Scientist: A phenylalanine on a strand of the target, the protein component of ribonuclease P from Eubacteriales, stands out in a site rich in lysine and arginine.

The target is: MSKVLTLKKRKNFRQVYKYGFFVSNRLLVLYFLKNKENKKGHFGFVVSKKVGKAVVRNRLRRLLKEVCRLNEAIFPKDYNIVILARKGAAKESYHSLKMCLLKLSKNAQEKGGFNVN

The starting nanobody is: QVKLEESGGGSVQTGGSLRLTCAASGRTSGISAVGWFRQAPGKEREFVSGINWPSGNTGYADSVKGRFTISRDNAKNTVDLQMNSLKPEDTAIYYCAALWIEMGPDEEDNELYWGQGTQVTVSS

Structure prediction before any mutation:
């Protein structure tokens, strides 16, 4: 069974926003920060209010979590990662979101986006 | 709500230098991070360098480390990218992007703003 560790507290989201960096496309923003204590990284899922009403946003949040749960190996293990869904993601399928996340993670890792001073 | 204007692009020979500036205006208090990205013809847009707005932390793509320096001026709401030792491979349209995040007590929102881009051309 694959299990995604999630960020539980708003202070942990704020740490990613305060110190981290991002990559993006039209659907998603991937905000990332290396863990200070070399601990296994956690995922945060944020859906923009512009995506729609709460039912729509909660469905999209659950879908993104499921993509990450089933595909966690594509992300670096010692980073906290906040995935922000932009307006364009509202009607996207599991497969579309998976391909988007794969591409964003690959670009961040291969282009040195995770190598910060 | 946030507007970005890039400037400083142009043409130089290999080994030359350019300084790009991204000026932010509007509701800039919500900016979380600013990044420079670039896109060469026929290629996907790629991360070049970023600066975290609250902390001042900087990051660089491996291909530009040691040659490019990102900096900011909070008073002027500008972010600069000093590009030294330029190579033909650095030829691209350079875009400034600002990630704006509002963290409210009950909810948060986000918006990504892009500049129009500025051309950098490095000749042999």
């Amino acid at each position: 069974m694959s299990k995604v560790l999630t960020l539980k507290k708003r202070k942990n989201f704020r740490q990613v926003y305060k110190y981290g960096f991002f990559v993006s496309n039209r659907l998603l923003v991937l905000y990332f920060l290396k863990n200070k204590e070399n601990k296994k990284g956690h995922f945060g899922f944020v859906v923009s209010k512009k995506v729609g009403k709460a039912v729509v946003r909660n469905r999209l949040r659950r879908l993104l979590k499921e993509v990450c749960r089933l595909n966690e190996a594509i992300f670096p293990k010692d980073y906290n990662i906040v995935i922000l869904a932009r307006k364009g993601a509202a009607k996207e399928s599991y497969h579309s979101l998976k391909m988007c996340l794969l591409k964003l993670s690959k670009n961040a890792q291969e282009k040195g986006g995770f190598n910060v001073n | 709500q946030v507007k970005l204007e890039e400037s400083g692009g142009g043409s130089v020979q290999t080994g030359g230098s350019l300084r790009l500036t991204c000026a932010a205006s509007g509701r800039t208090s919500g900016i979380s991070a600013v990044g420079w990205f670039r896109q060469a013809p026929g290629k996907e847009r790629e991360f070049v360098s970023g600066i975290n707005w609250p902390s001042g932390n900087t990051g660089y793509a491996d291909s530009v480390k040691g040659r490019f320096t990102i900096s900011r001026d909070n008073a002027k709401n500008t972010v600069d990218l000093q590009m030294n030792s330029l190579k033909p491979e650095d030829t691209a349209i350079y875009y400034c992007a600002a990630l704006w995040i509002e963290m409210g007590p009950d909810e948060e929102d986000n918006e990504l703003y892009w500049g129009q881009g500025t051309q950098v051309t490095v000749s042999s």

Numbering sequentially along each chain, what meets that ring?

Colleague: That is target F22, and binder A33, F37, L99 and L112 gather around it. The structures and binding effects here, however plausible, are all computed rather than measured.

Scientist: Each round builds on the best design so far, the parent. What does S32E/S55D, in CDR1 and CDR2, do?

Colleague: Computed binding goes down, so the start remains the parent. S32 hydrogen-bonds to target Y31 and the Y17 backbone, and S55 to the target K18 backbone. The variant cannot be placed reliably, but carboxylates probably make poor substitutes for hydroxyls that can donate hydrogen bonds.

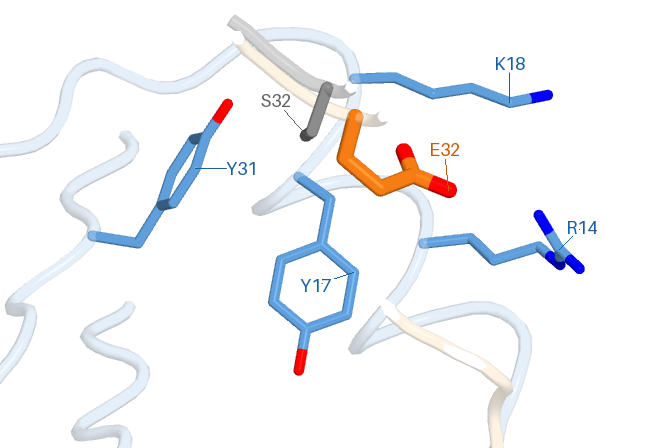
S32E is shown near target Y17, K18 and Y31, with the old side chain gray, the new one orange and target residues blue. Only one of the repeated predictions is pictured each time, with dashes for its possible hydrogen bonds; the text follows the consensus of the predictions, so the two can differ.

Scientist: And I51V/P54I, both in CDR2?

Colleague: Predicted binding is stronger, and this becomes the parent. Position 51 still grazes target F21, and 54 still rests against target K18. Elsewhere, binder A61 meets target K111, while binder D109 loses its packing against target K49. Those contacts don't clearly explain the gain.

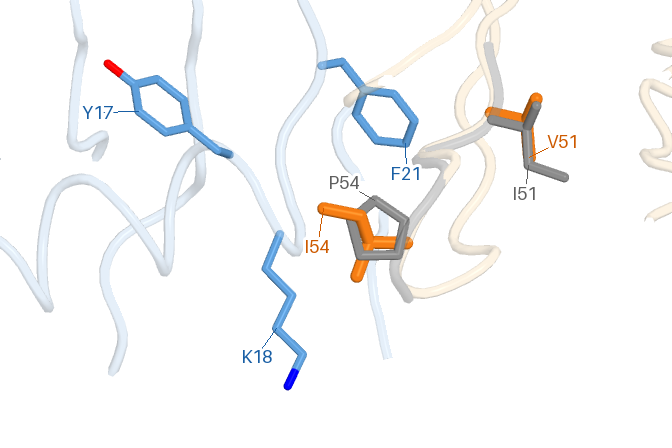
P54I and I51V appear with target Y17, K18 and F21.

Scientist: What about leucines in CDR1 and CDR2, A33L/S55L?

Colleague: The calculation strongly disfavors them. A33 sits against target F22, where leucine may be too bulky, and L55 has no hydroxyl to offer the target K18 backbone. With no dependable model of the complex, both explanations are inferences.

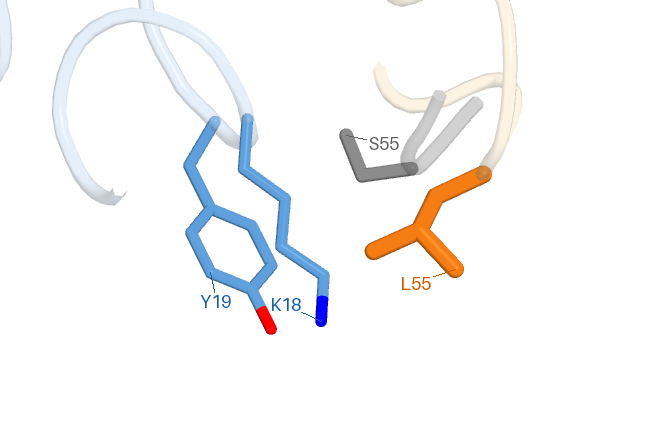
S55L is laid onto the parent's pose beside target K18 and Y19.

Scientist: How does G35R/E111S, in CDR1 and CDR3, fare?

Colleague: Predicted binding is much weaker, and the binder's placement is uncertain. G35 lies just within reach of target F22, so arginine may crowd that ring. Serine also gives up the charge that pairs E111 with target K50.

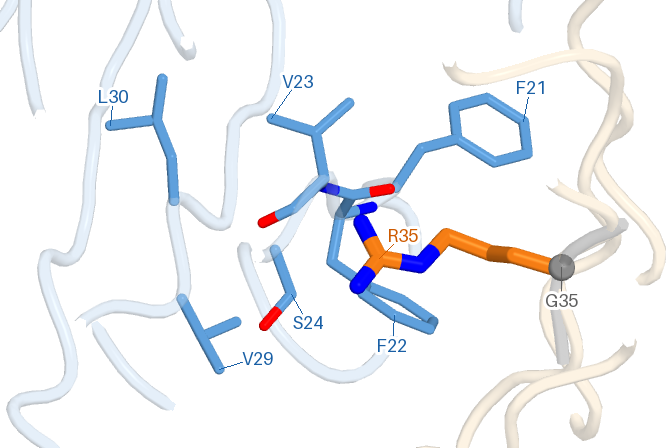
G35R is overlaid on the parent's pose near target F21, F22, V23 and V29.

Scientist: Then G50A/N110V, in CDR2 and CDR3?

Colleague: Computed binding goes down sharply. V110 keeps the asparagine's contact with target L84 and adds packing and a backbone hydrogen bond at target S48. But position 50 now brushes target F22 and F114 instead of F21, and binder E46 and A61 lose their hold on target K111, salt bridge included. The added methyl may disturb that flank, though neither swap is tested alone.

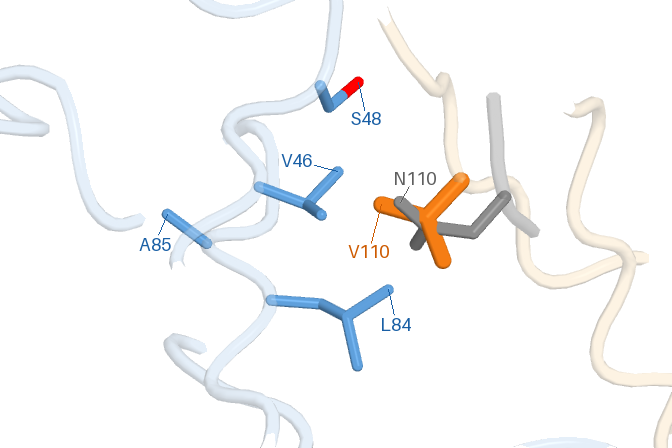
N110V is shown among target V46, S48, L84 and A85.

Scientist: What happens with G50D/N57S in CDR2?

Colleague: It is predicted to diminish binding greatly, and no trustworthy arrangement emerges. Both original residues only skim the target, around F21. Since alanine at 50 also accompanies a large loss, there may be little room for any side chain.

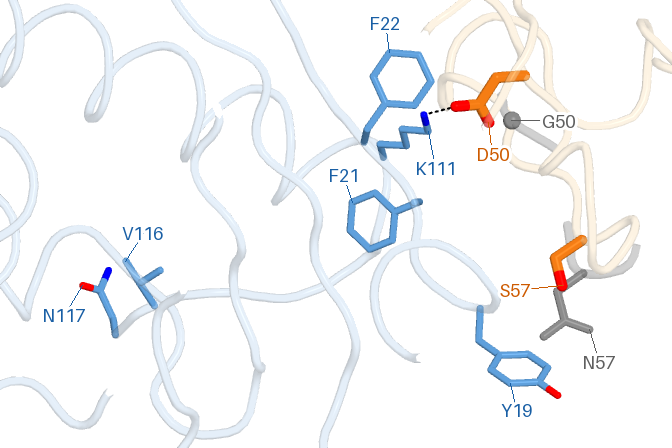
G50D and N57S appear with target Y19, F21, F22 and K111.

Scientist: And M103E/E108D in CDR3?

Colleague: Computed binding goes up, and both swaps carry forward. Like methionine, E103 lies along target R14 and Y17, but it adds salt bridges to target R10 and R14. The shorter D108 preserves the salt bridge to target R10, the hydrogen bond to Y17 and the packing against Y17 and V46. Binder E107 also pairs with target R61, while binder I101 leaves target Y31. Matching the arginines' charge without sacrificing packing at 103 is a likely benefit.

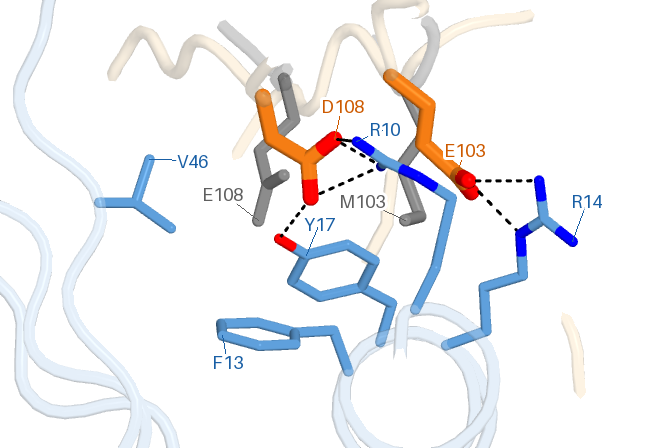
E108D and M103E are drawn with target R10, R14, Y17 and V46.

Scientist: What comes of V51I/N57H in CDR2?

Colleague: Predicted binding is weaker. Position 51 remains marginal, while histidine leans on target Y19 where asparagine leans on F21. Binder D109 gains a hydrogen bond to target S48, but binder D62 loses its backbone hydrogen bond and packing with target K111, which may cost more.

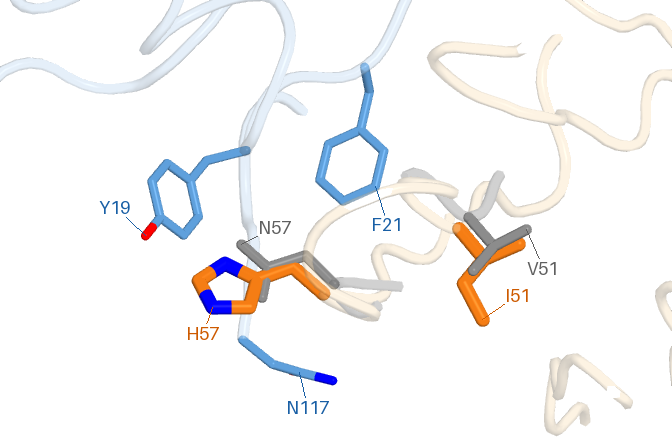
N57H and V51I are shown beside target Y19, F21 and N117.

Scientist: How about A33S/N110F, in CDR1 and CDR3?

Colleague: That pair is predicted to boost binding greatly and becomes the parent. Where asparagine packs only against target L84, F110 spreads across target V46, S48, L84, A85 and R86. S33 stays against target F22 and Y31 and adds a hydrogen bond to the target G20 backbone. A ring covering a largely nonpolar patch and a small hydroxyl finding a partner could both help, so the credit cannot be divided.

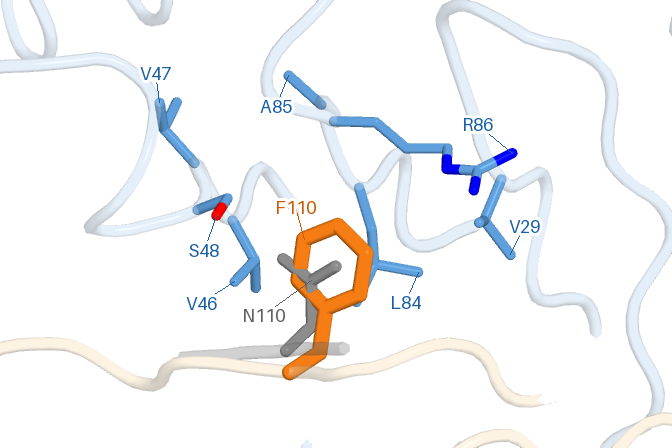
N110F appears among target V46, S48, L84, A85 and R86.

Scientist: What does N52T/L99I, in CDR2 and CDR3, give?

Colleague: It is disfavored by the calculation. N52 hydrogen-bonds to the target backbone at Y17, K18 and G20, whereas threonine keeps only the G20 bond. I99 retains target F22 and V29 but loses Y31. The binder also shifts, with its F47 replacing its F37 against target F22. Side chains that branch close to the backbone may lack the reach needed here.

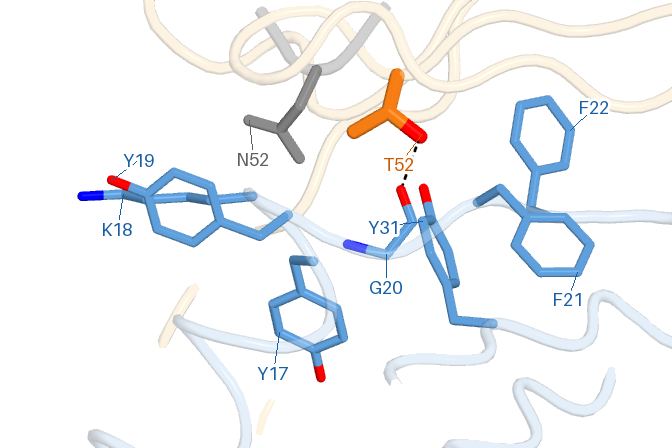
N52T is drawn with target Y17, K18, Y19 and G20.

Scientist: And isoleucines in CDR2 and CDR3, T58I/D108I?

Colleague: Computed binding goes down. Position 58 hardly reaches the target either way. I108 lies against target R10, F13 and V46, but cannot reproduce aspartate's salt bridge to R10 or hydrogen bond to Y17. Binder S33 also trades its hydrogen bond from target G20 to Y31. Nonpolar contact seems a poor exchange for the acid.

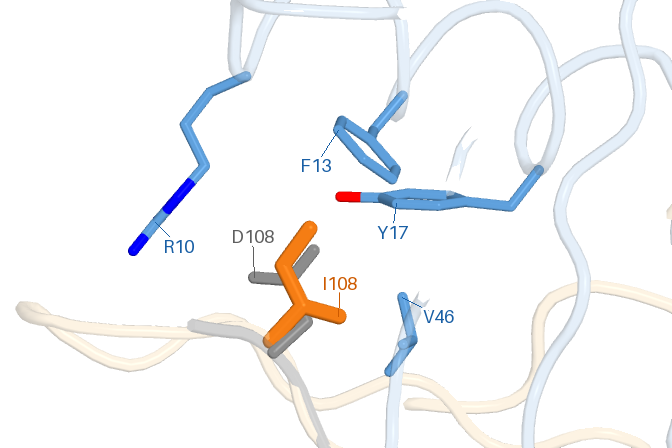
D108I is shown with target R10, F13, Y17 and V46.

Scientist: Where does D108K/L112I, in CDR3, lead?

Colleague: To much weaker predicted binding. Lysine loses aspartate's links to target R10 and Y17 and merely grazes target V46 and V47, plausibly because the arginine repels it. I112 keeps target R86 but exchanges F22 for V29, which may add to the loss.

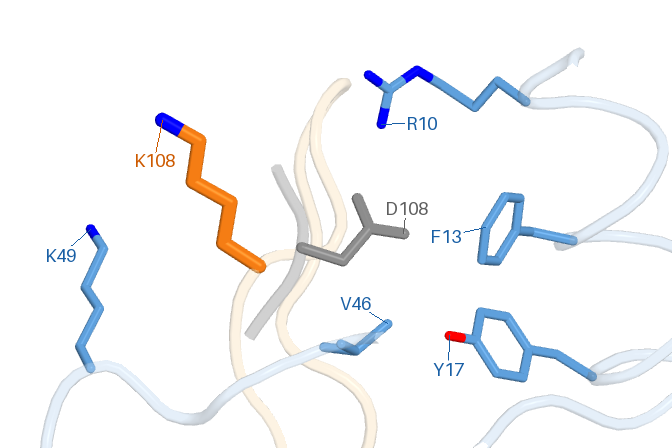
D108K appears near target R10, Y17, V46 and K49.

Scientist: What of V51I/A97L, in CDR2 and CDR3?

Colleague: It is predicted to diminish binding. Position 51 loses even its light touch on target F21. Leucine meets target F22 as alanine does, but binder F37 loses that ring and binder S33 its bond to target G20. New contacts, including a backbone hydrogen bond between binder T58 and target N115, apparently don't compensate. The larger residue may displace its neighbors.

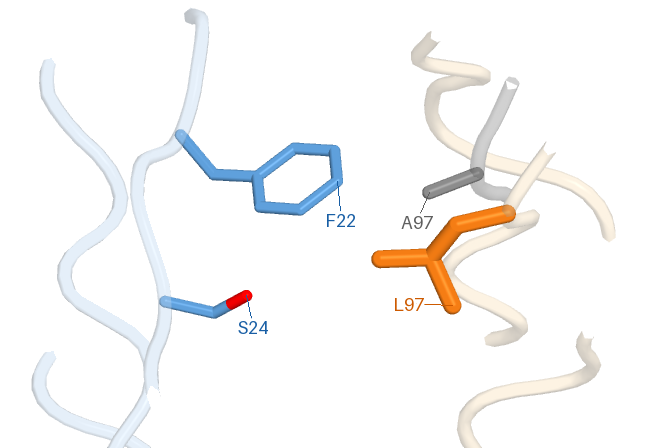
A97L is drawn beside target F22 and S24.

Scientist: And I54V/F110D, in CDR2 and CDR3?

Colleague: Computed binding goes down steeply, with no reliable docking to inspect. Valine shortens the side chain resting on target K18. Aspartate replaces the ring covering target V46, L84 and A85 with a small charged group, presumably the greater cost.

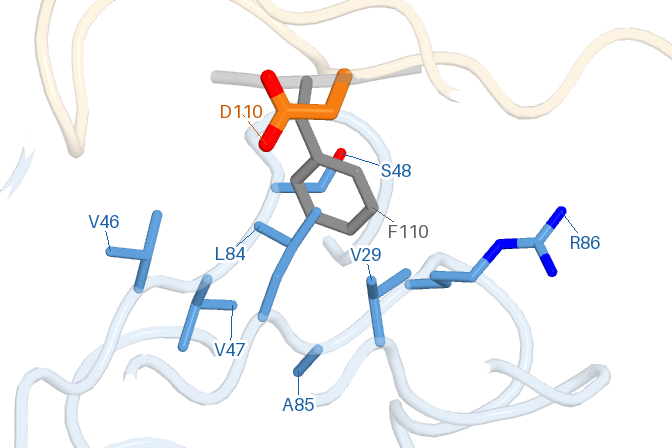
F110D is shown among target V46, S48, L84, A85 and R86.

Scientist: How do aspartates in CDR2 and CDR3, N52D/A98D, compare with the parent?

Colleague: They are heavily disfavored by the calculation, and the geometry is unresolved. D52 lacks the amide that lets asparagine donate hydrogen bonds to the target backbone, and D98 puts a charge where alanine brushes target F22. Even on a basic target, an acid probably needs a suitable partner nearby.

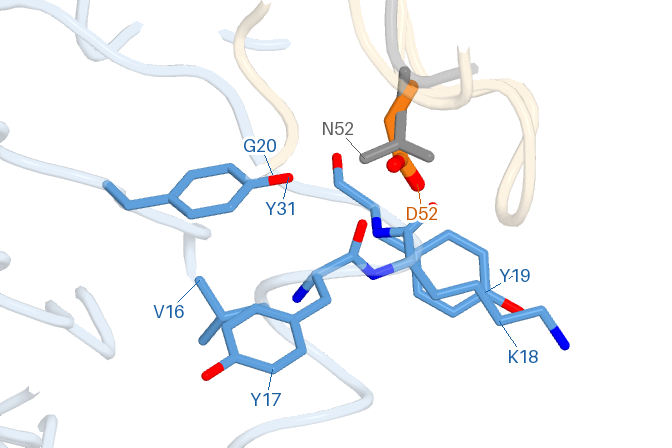
N52D is laid onto the parent's pose near target Y17, K18, Y19 and G20.

Scientist: Which design comes out best overall?

Colleague: The one from round nine, carrying A33S/I51V/P54I/M103E/E108D/N110F. Its predicted binding is much stronger than the start's, and its interface is modelled with confidence.

Its sequence is: QVKLEESGGGSVQTGGSLRLTCAASGRTSGISSVGWFRQAPGKEREFVSGVNWISGNTGYADSVKGRFTISRDNAKNTVDLQMNSLKPEDTAIYYCAALWIEEGPDEDDFELYWGQGTQVTVSS

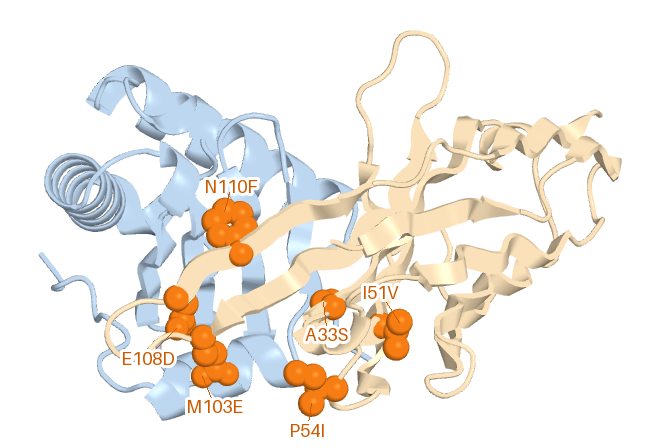
The whole final complex shows the target in pale blue and the binder in pale orange, with side chains that differ from the start as orange spheres.

Scientist: So what does this target want from a binder?

Colleague: The predictions favor a snug nonpolar cradle for target F22, made of binder F37, A97, L99 and L112, and an aromatic ring at binder 110 over target V46 and L84. They favor compact hydrogen-bond donors at binder 32, 33, 52 and 55, facing the target backbone from Y17 to G20. Acids suit places with a basic partner: binder 103 and 108 by target R10, 107 by target R57 and R61, and 111 by target K50.

Because the swaps come in pairs, lessons about single positions remain inferences. Still, the predictions argue against bulk at binder 33, 35, 50 and 97, against removing the acid at 108, and against putting acids where the target offers backbone carbonyls or nonpolar surface.